# Mutating an antibody Fv against a HypC-family chaperone

The target is a HypC/HybG/HupF family hydrogenase formation chaperone from a Chloroflexota bacterium: MCLVLPSRVVALGDNQVEVELADGQRAVVDATLKPDLSVGDYVLVDRGIVVDSIAADEAQVILSMYREIGELLEAEDARA

The starting Fv is: VH: EVQLQESGTELVKPGASVKISCKASGYTFTKYEMHWVKQRPEQGLEWIGYIKPRQGRTKYNEKFKVKATLTADQSSSTAYMQLNSLTSEDSAVYFCKRIYNIYNGNDYWGQGTTLTVSS VL: DIELTQSPSSLSASLGGKVTITCKASQDVQKLLGWYQHKPGKGPRLLIHYTSTLEPGIPSRFRGSGSGRDYSFSISNLEGGDIATYYCLQSDGLYTFGGGTKLEIK

Predicted starting complex, target first:
Amino acid sequence: MCLVLPSRVVALGDNQVEVELADGQRAVVDATLKPDLSVGDYVLVDRGIVVDSIAADEAQVILSMYREIGELLEAEDARA
Amino acid sequence: EVQLQESGTELVKPGASVKISCKASGYTFTKYEMHWVKQRPEQGLEWIGYIKPRQGRTKYNEKFKVKATLTADQSSSTAYMQLNSLTSEDSAVYFCKRIYNIYNGNDYWGQGTTLTVSS
Amino acid sequence: DIELTQSPSSLSASLGGKVTITCKASQDVQKLLGWYQHKPGKGPRLLIHYTSTLEPGIPSRFRGSGSGRDYSFSISNLEGGDIATYYCLQSDGLYTFGGGTKLEIK
Repeated sequence: MCLVLPSRVVALGDNQVEVELADGQRAVVDATLKPDLSVGDYVLVDRGIVVDSIAADEAQVILSMYREIGELLEAEDARA
Repeated sequence: EVQLQESGTELVKPGASVKISCKASGYTFTKYEMHWVKQRPEQGLEWIGYIKPRQGRTKYNEKFKVKATLTADQSSSTAYMQLNSLTSEDSAVYFCKRIYNIYNGNDYWGQGTTLTVSS
Repeated sequence: DIELTQSPSSLSASLGGKVTITCKASQDVQKLLGWYQHKPGKGPRLLIHYTSTLEPGIPSRFRGSGSGRDYSFSISNLEGGDIATYYCLQSDGLYTFGGGTKLEIK
């Protein structure tokens, strides 16, 4: 199962946007399917393509859940 | 080459309205927000608002919501700002700007329109 | 609207020195904060976006940092060409300029 995490638009380009991914890394992704993005928007990126945008409150719920899962996995690894 | 050409200097009377234009060239006008910025020497830079030219969608700084109206004409690649009920507080330089582009790193700014509201 | 408190409002420094300017937001702006240089007779020039990313052609003696509500900008090895007014700009939802910092070099 592929978990699609929200990314945040930090800069605009012609048919691309620069995003900050959920892990804090930056990437330039294809935004042709969503031509009307603004800086600060949350987007769903699949294989380098913006496939949708979501509301900030929905994005925060998803990111909170992801962070919580990551903490659980790190606690498991630390006991190993 | 990206260029933003603003209308020229305006001298107007209090209570009047003015419409400042910003003609864009060198890029796809409908793909970028057009922003408007007010400059006064003592107050610095103030963000007025933006328009998304494809949809005509606008957002405004609350201070300017009543004062300013932003429009765009896709066929001429021109953005407009109308300022209403002019007072001496509206005397300023007004810039249009296109927001940052990841390819070239800088905003693009018009040359500025000097508006003088005189007695 | 988000307010930005930029400090100081003016600065005087020596050639070759270092200055630091701060910008405090009224709420968390999630690193969506940039820095502009504005010289008389020219349009403003973007130096830094997203807290710390230098724009192409901007020397590394310009630096930005911060998170949450608290952001800083510094210029090292000051040159005469750095005489300008500097502004922070937040872009989280809406856009707000800081009040500006006028830099003079003695």

The site centers on strand residues V10–L12 and Q16–E18 and the G13–N15 loop between them. It also takes in R8, E20, R26, V28, G40, Y42 and the P35–V39 loop.

Target residues have no prefix, while H: and L: mark the binder's heavy and light chains, each numbered sequentially. Every step mutates the parent, the best design so far. All structures and binding outcomes here are computed, and none is measured.

## Step 1: H:Y50N + H:K52N + H:I102R

These mutations are predicted to impair binding severely. In the parent, H:Y50 grazes S38, H:K52 hydrogen-bonds to S38 and the D36 backbone, and H:I102 nestles among A11, L12, G13, Q16 and V28. Arginine may suit that largely nonpolar patch poorly, but the mutant cannot be placed reliably, so the cause stays open.

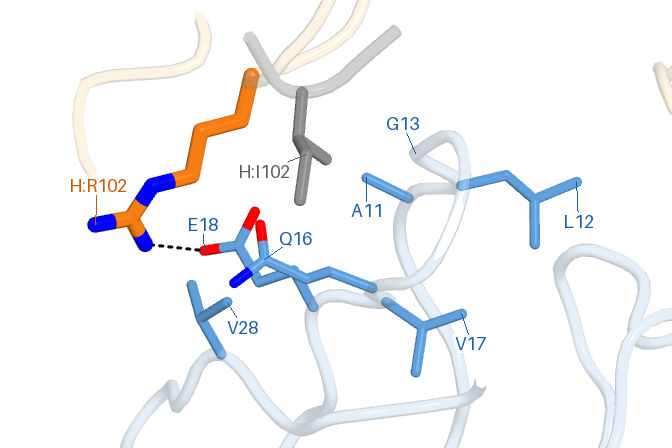
H:I102R beside target A11–G13, Q16–E18 and V28, with the old side chain gray, the new one orange and the target's residues blue. Dashes in these pictures mark polar contacts in a single prediction; only those that persist from model to model count as bonds in the text.

## Step 2: L:S91E

The modelled interaction gets stronger, and L:S91E joins the parent. Serine and glutamate both only brush V39 from CDR-L3, so local contacts don't explain the gain. Elsewhere, H:K31 and H:Y103 gain hydrogen bonds to the D14 backbone and H:Y32 reaches L12, while L:L32 lets go of V10 and V39, and L:H49 of E18.

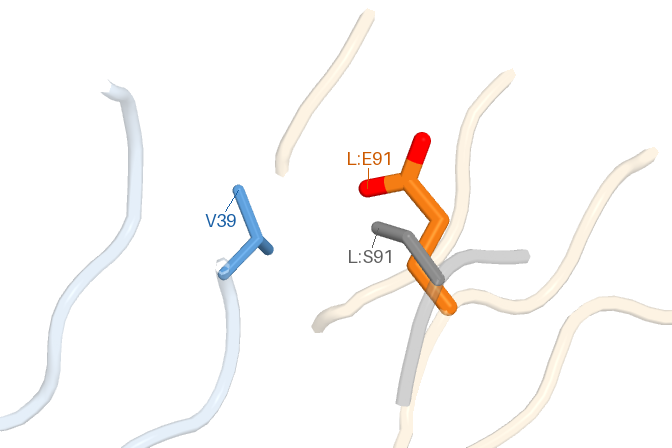
L:S91E beside target V39.

## Step 3: H:Y103E

This CDR-H3 mutation is expected to hurt and is dropped. Tyrosine lies against G13 and D14 and hydrogen-bonds to Q16 and the D14 backbone. Glutamate keeps only the G13 contact here, which suggests that a looser hold on the loop is the cost.

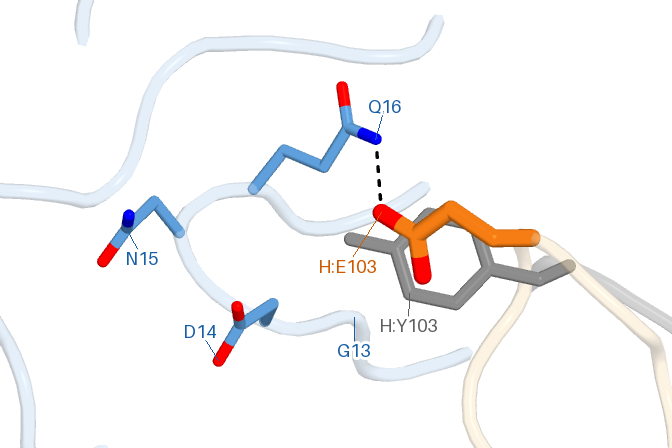
H:Y103E with target G13–Q16.

## Step 4: H:Y32L + H:Y103E + L:Y95R

The combination ranks about level with the parent, which stays. Leucine at H:32 gives up tyrosine's L12 and G13 packing and its hydrogen bonds to D14. H:E103 bonds to the D14 backbone, though close to that residue's negative charge, and L:95 remains marginal to V39. A new H:N101 bond to D14 and an H:I102 contact with V17 may offset the losses.

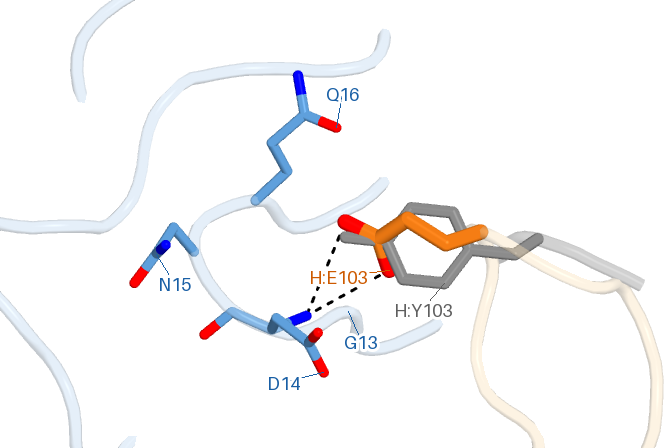
H:Y103E next to target G13, D14, N15 and Q16.

## Step 5: H:Y32F

Removing this CDR-H1 hydroxyl is predicted to diminish binding, so tyrosine stays. Phenylalanine rests against G13 and D14, but loses the hydrogen bonds to D14 and the contact with L12. H:K31 also loses its D14 backbone bond. Either the polar losses or the shifted packing could be responsible.

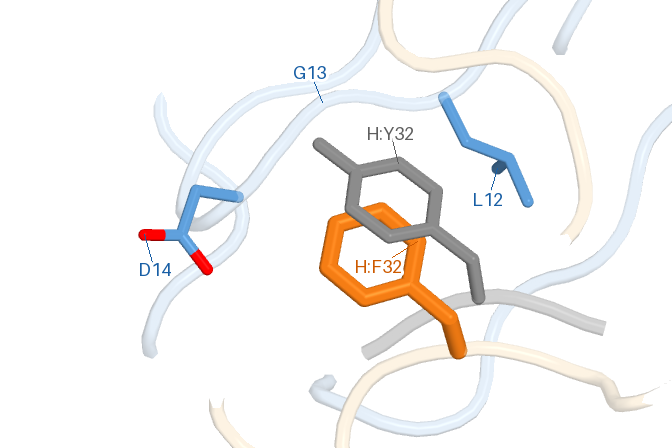
H:Y32F with target L12, G13 and D14.

## Step 6: H:Y32W + H:I102W + L:Y50D

This set ranks far lower and is discarded. H:W32 covers L12–D14 without tyrosine's hydrogen bonds, while H:W102 retains isoleucine's contacts and adds V17. L:D50 forms a salt bridge with R26, but gives up the ring's packing against V10, E20 and R26 and the hydrogen bond to E20. Losing that ring and putting an acid near E20 could be costly, though the bulky tryptophans may share the blame.

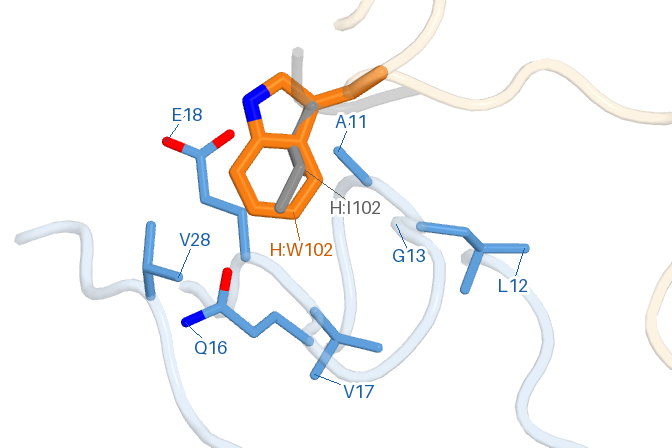
H:I102W among target A11–G13, Q16–E18 and V28.

## Step 7: H:N101S + H:Y103E + H:N106T

Together these CDR-H3 mutations are predicted to boost binding, and all are carried forward. Unlike in step 3, H:E103 reproduces tyrosine's G13 and D14 packing and its bonds to Q16 and the D14 backbone, despite the nearby like charge. H:101 only skims L12 before and after, and H:106 makes no lasting contact. H:I102 trades V28 for V17. Since glutamate alone ranks lower, one or both companions may help the CDR position it.

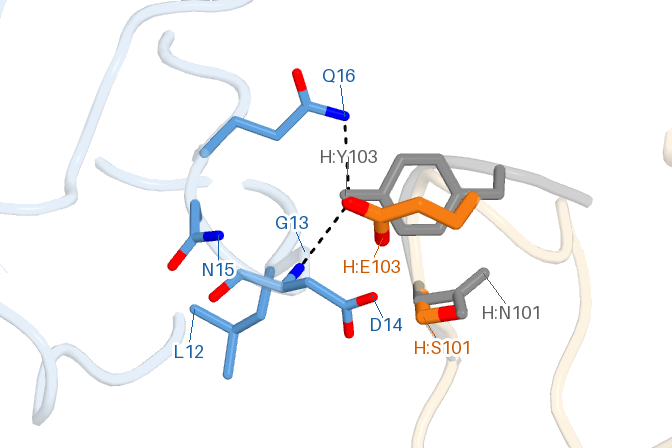
H:Y103E and H:N101S with target L12–Q16.

## Step 8: H:E103W

With tryptophan, the modelled interaction gets much weaker, and the parent keeps glutamate. The large ring still hydrogen-bonds to Q16, but lies against Q16 and V28 and leaves G13 and D14. As in step 3, losing the hold on D14 looks costly, and extra nonpolar contact apparently doesn't compensate.

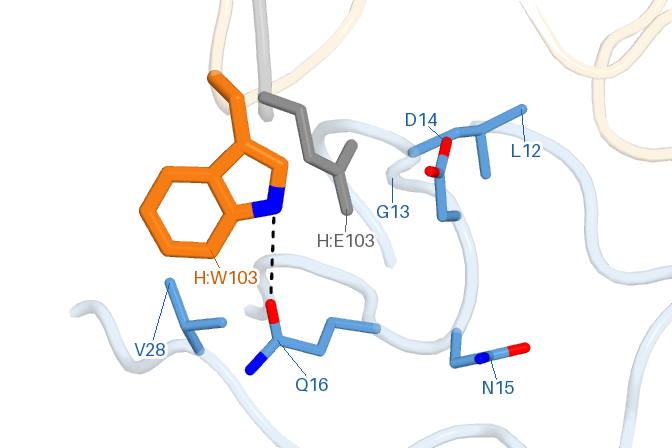
H:E103W with target L12–Q16 and V28.

## Step 9: H:Y32V + L:K31Q + L:D92A

These changes are expected to hurt badly and are not kept. The short valine hardly reaches D14, and the salt bridges from L:K31 to E20 and from L:D92 to R8 disappear. New bridges from H:K52 and H:R57 to D36 seem unable to make up for this, though the damage can't be assigned to one mutation.

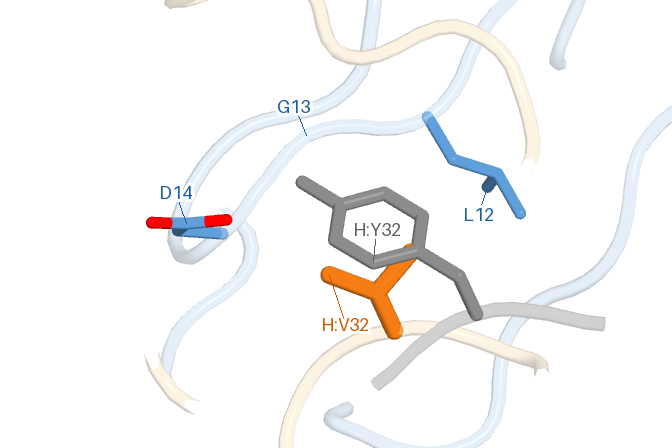
H:Y32V beside target L12–D14.

## Step 10: H:R54L

Predicted binding is essentially unchanged, and the parent stands. Leucine cannot keep this CDR-H2 salt bridge to D36, and the H:Q55 hydrogen bond to D36 goes too. H:R57 forms a bridge to D36 instead, plausibly covering for the missing arginine.

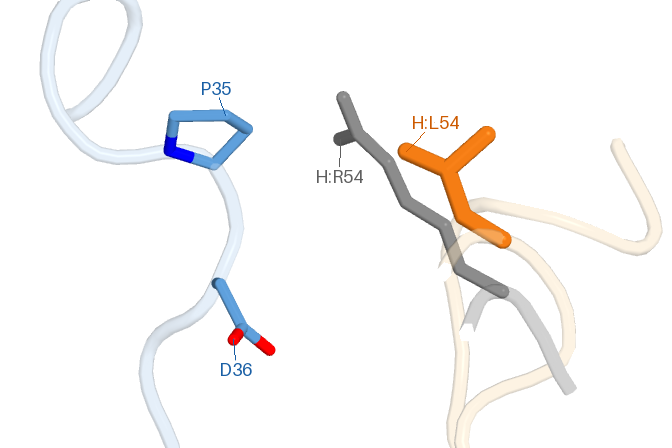
H:R54L near target P35 and D36.

## Step 11: H:Y32F + H:Q55P + L:T53S

The mutant ranks about the same and is set aside. Phenylalanine again loses L12 and the D14 hydrogen bonds, proline drops the H:55 bond to D36, and serine preserves the L:53 bond to R26. New salt bridges from H:K31 to D14 and from H:K52 to D36 may be why the penalty of step 5 doesn't recur.

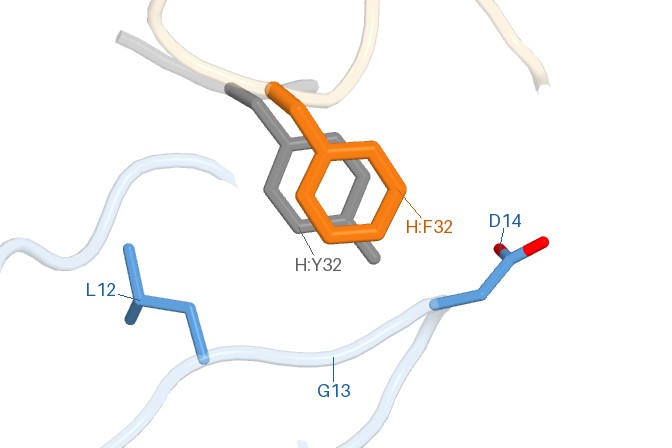
H:Y32F alongside target L12–D14.

## Step 12: H:R54Y + L:L32Y + L:T53D

The modelled interaction holds roughly steady, so nothing is adopted. H:Y54 loses the D36 salt bridge. L:Y32 keeps V39, trades V10 for R8 and G40, and hydrogen-bonds to R8 and the V9 backbone. L:D53 turns a hydrogen bond with R26 into a salt bridge, but sits near the acidic E18. Gains and losses may cancel.

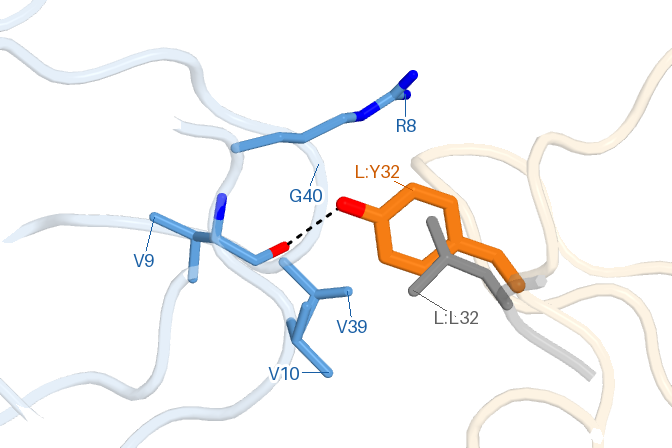
L:L32Y with target R8–V10, V39 and G40.

## Step 13: H:K52G + H:Y100R + L:Q30H

This trio is predicted to impair binding and is dropped. Glycine removes lysine's hydrogen bonds to S38 and the backbone of D36 and L37. Arginine fails to replace tyrosine's packing against A11, and histidine keeps the R8 hydrogen bond but loses Y42 and the R8 packing. Each mutation thins the interface, so any could contribute.

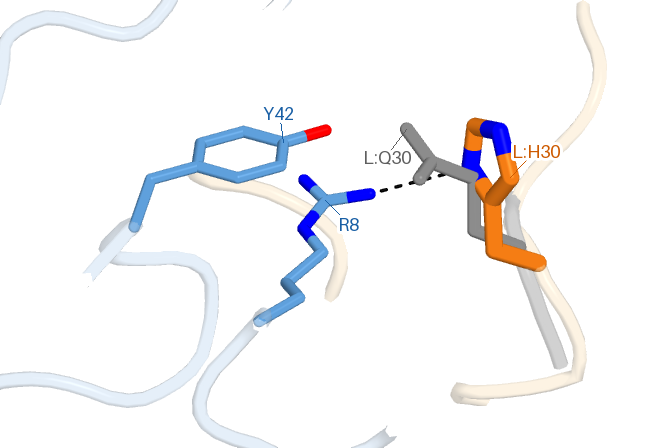
L:Q30H with target R8 and Y42.

## Step 14: H:I102A + H:E103N + L:Y50W

The result ranks far lower, leaving the parent in place. H:I102 normally spans A11–G13 and Q16–E18, H:E103 holds G13, D14 and Q16, and L:Y50 engages V10, E20 and R26. Alanine may leave isoleucine's patch unfilled, but there is no trustworthy model of this complex to confirm it.

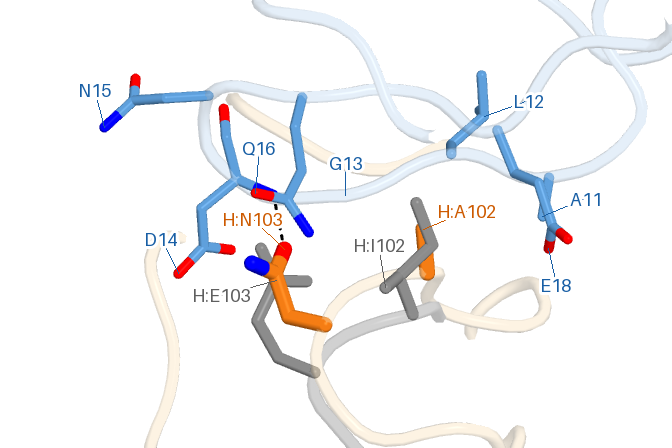
H:I102A and H:E103N with target A11–Q16 and E18.

## Step 15: H:Y32L + H:Q55N + L:T53D

These mutations are predicted to improve binding and enter the parent. Leucine loses the D14 hydrogen bonds but, unlike in step 4, stays against L12 and G13. H:N55 preserves the D36 bond, L:D53 gains the R26 salt bridge without the close approach to E18 seen in step 12, and H:Y50 now bonds to S38. Better charge pairing with preserved packing is a plausible explanation, though no mutation is isolated.

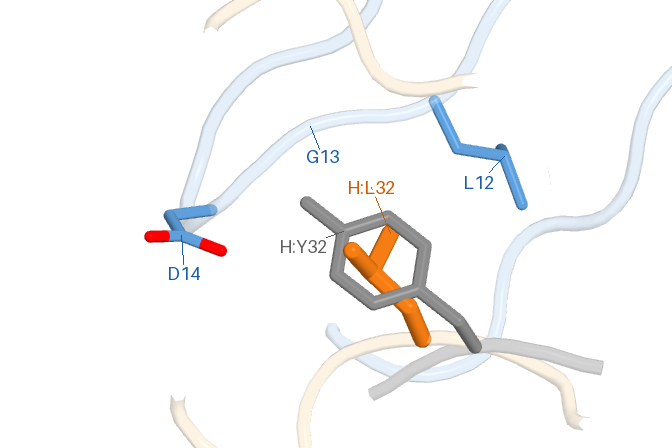
H:Y32L with target L12, G13 and D14.

## The resulting design

The best design carries H:Y32L + H:Q55N + H:N101S + H:Y103E + H:N106T + L:T53D + L:S91E. It ranks far higher than the start, with moderate confidence in its predicted interface.

Its sequence is: VH: EVQLQESGTELVKPGASVKISCKASGYTFTKLEMHWVKQRPEQGLEWIGYIKPRNGRTKYNEKFKVKATLTADQSSSTAYMQLNSLTSEDSAVYFCKRIYSIENGTDYWGQGTTLTVSS VL: DIELTQSPSSLSASLGGKVTITCKASQDVQKLLGWYQHKPGKGPRLLIHYTSDLEPGIPSRFRGSGSGRDYSFSISNLEGGDIATYYCLQEDGLYTFGGGTKLEIK

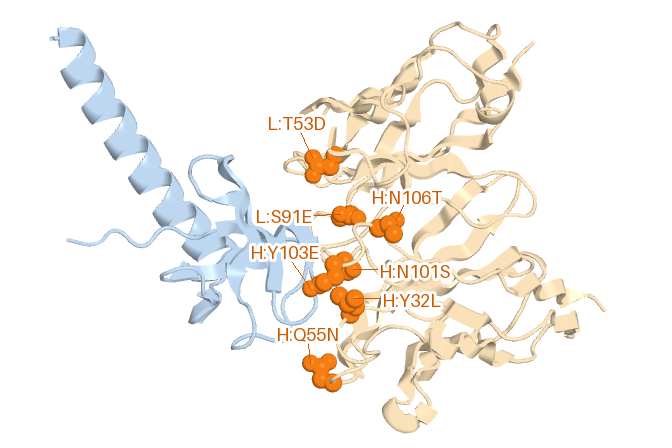
The whole final complex, with the target pale blue, the binder pale orange and side chains that differ from the start as orange spheres.

## What this target wants

The predictions favor a close fit along A11–Q16. Isoleucine at H:102 covers the nonpolar patch and pairs its backbone with L12. Every replacement ranks far lower, though always alongside other mutations. H:103 does best when it hydrogen-bonds to both Q16 and the D14 backbone, as tyrosine does, or glutamate accompanied by H:S101 and H:T106. At H:32, the favored designs have tyrosine or leucine in contact with L12 and G13.

Around that core, the models favor tyrosine at L:50, lysine at H:52 bonding to the S38 loop, and complementary charges: L:K31 for E20 and L:D53 for R26. The H:R54 bridge to D36 appears replaceable.

The predictions argue against tryptophan at H:103, against H:Y32F or H:Y103E alone, and against stripping several polar contacts at once. Because the same mutation can fare differently with different partners, each is best judged in its combination.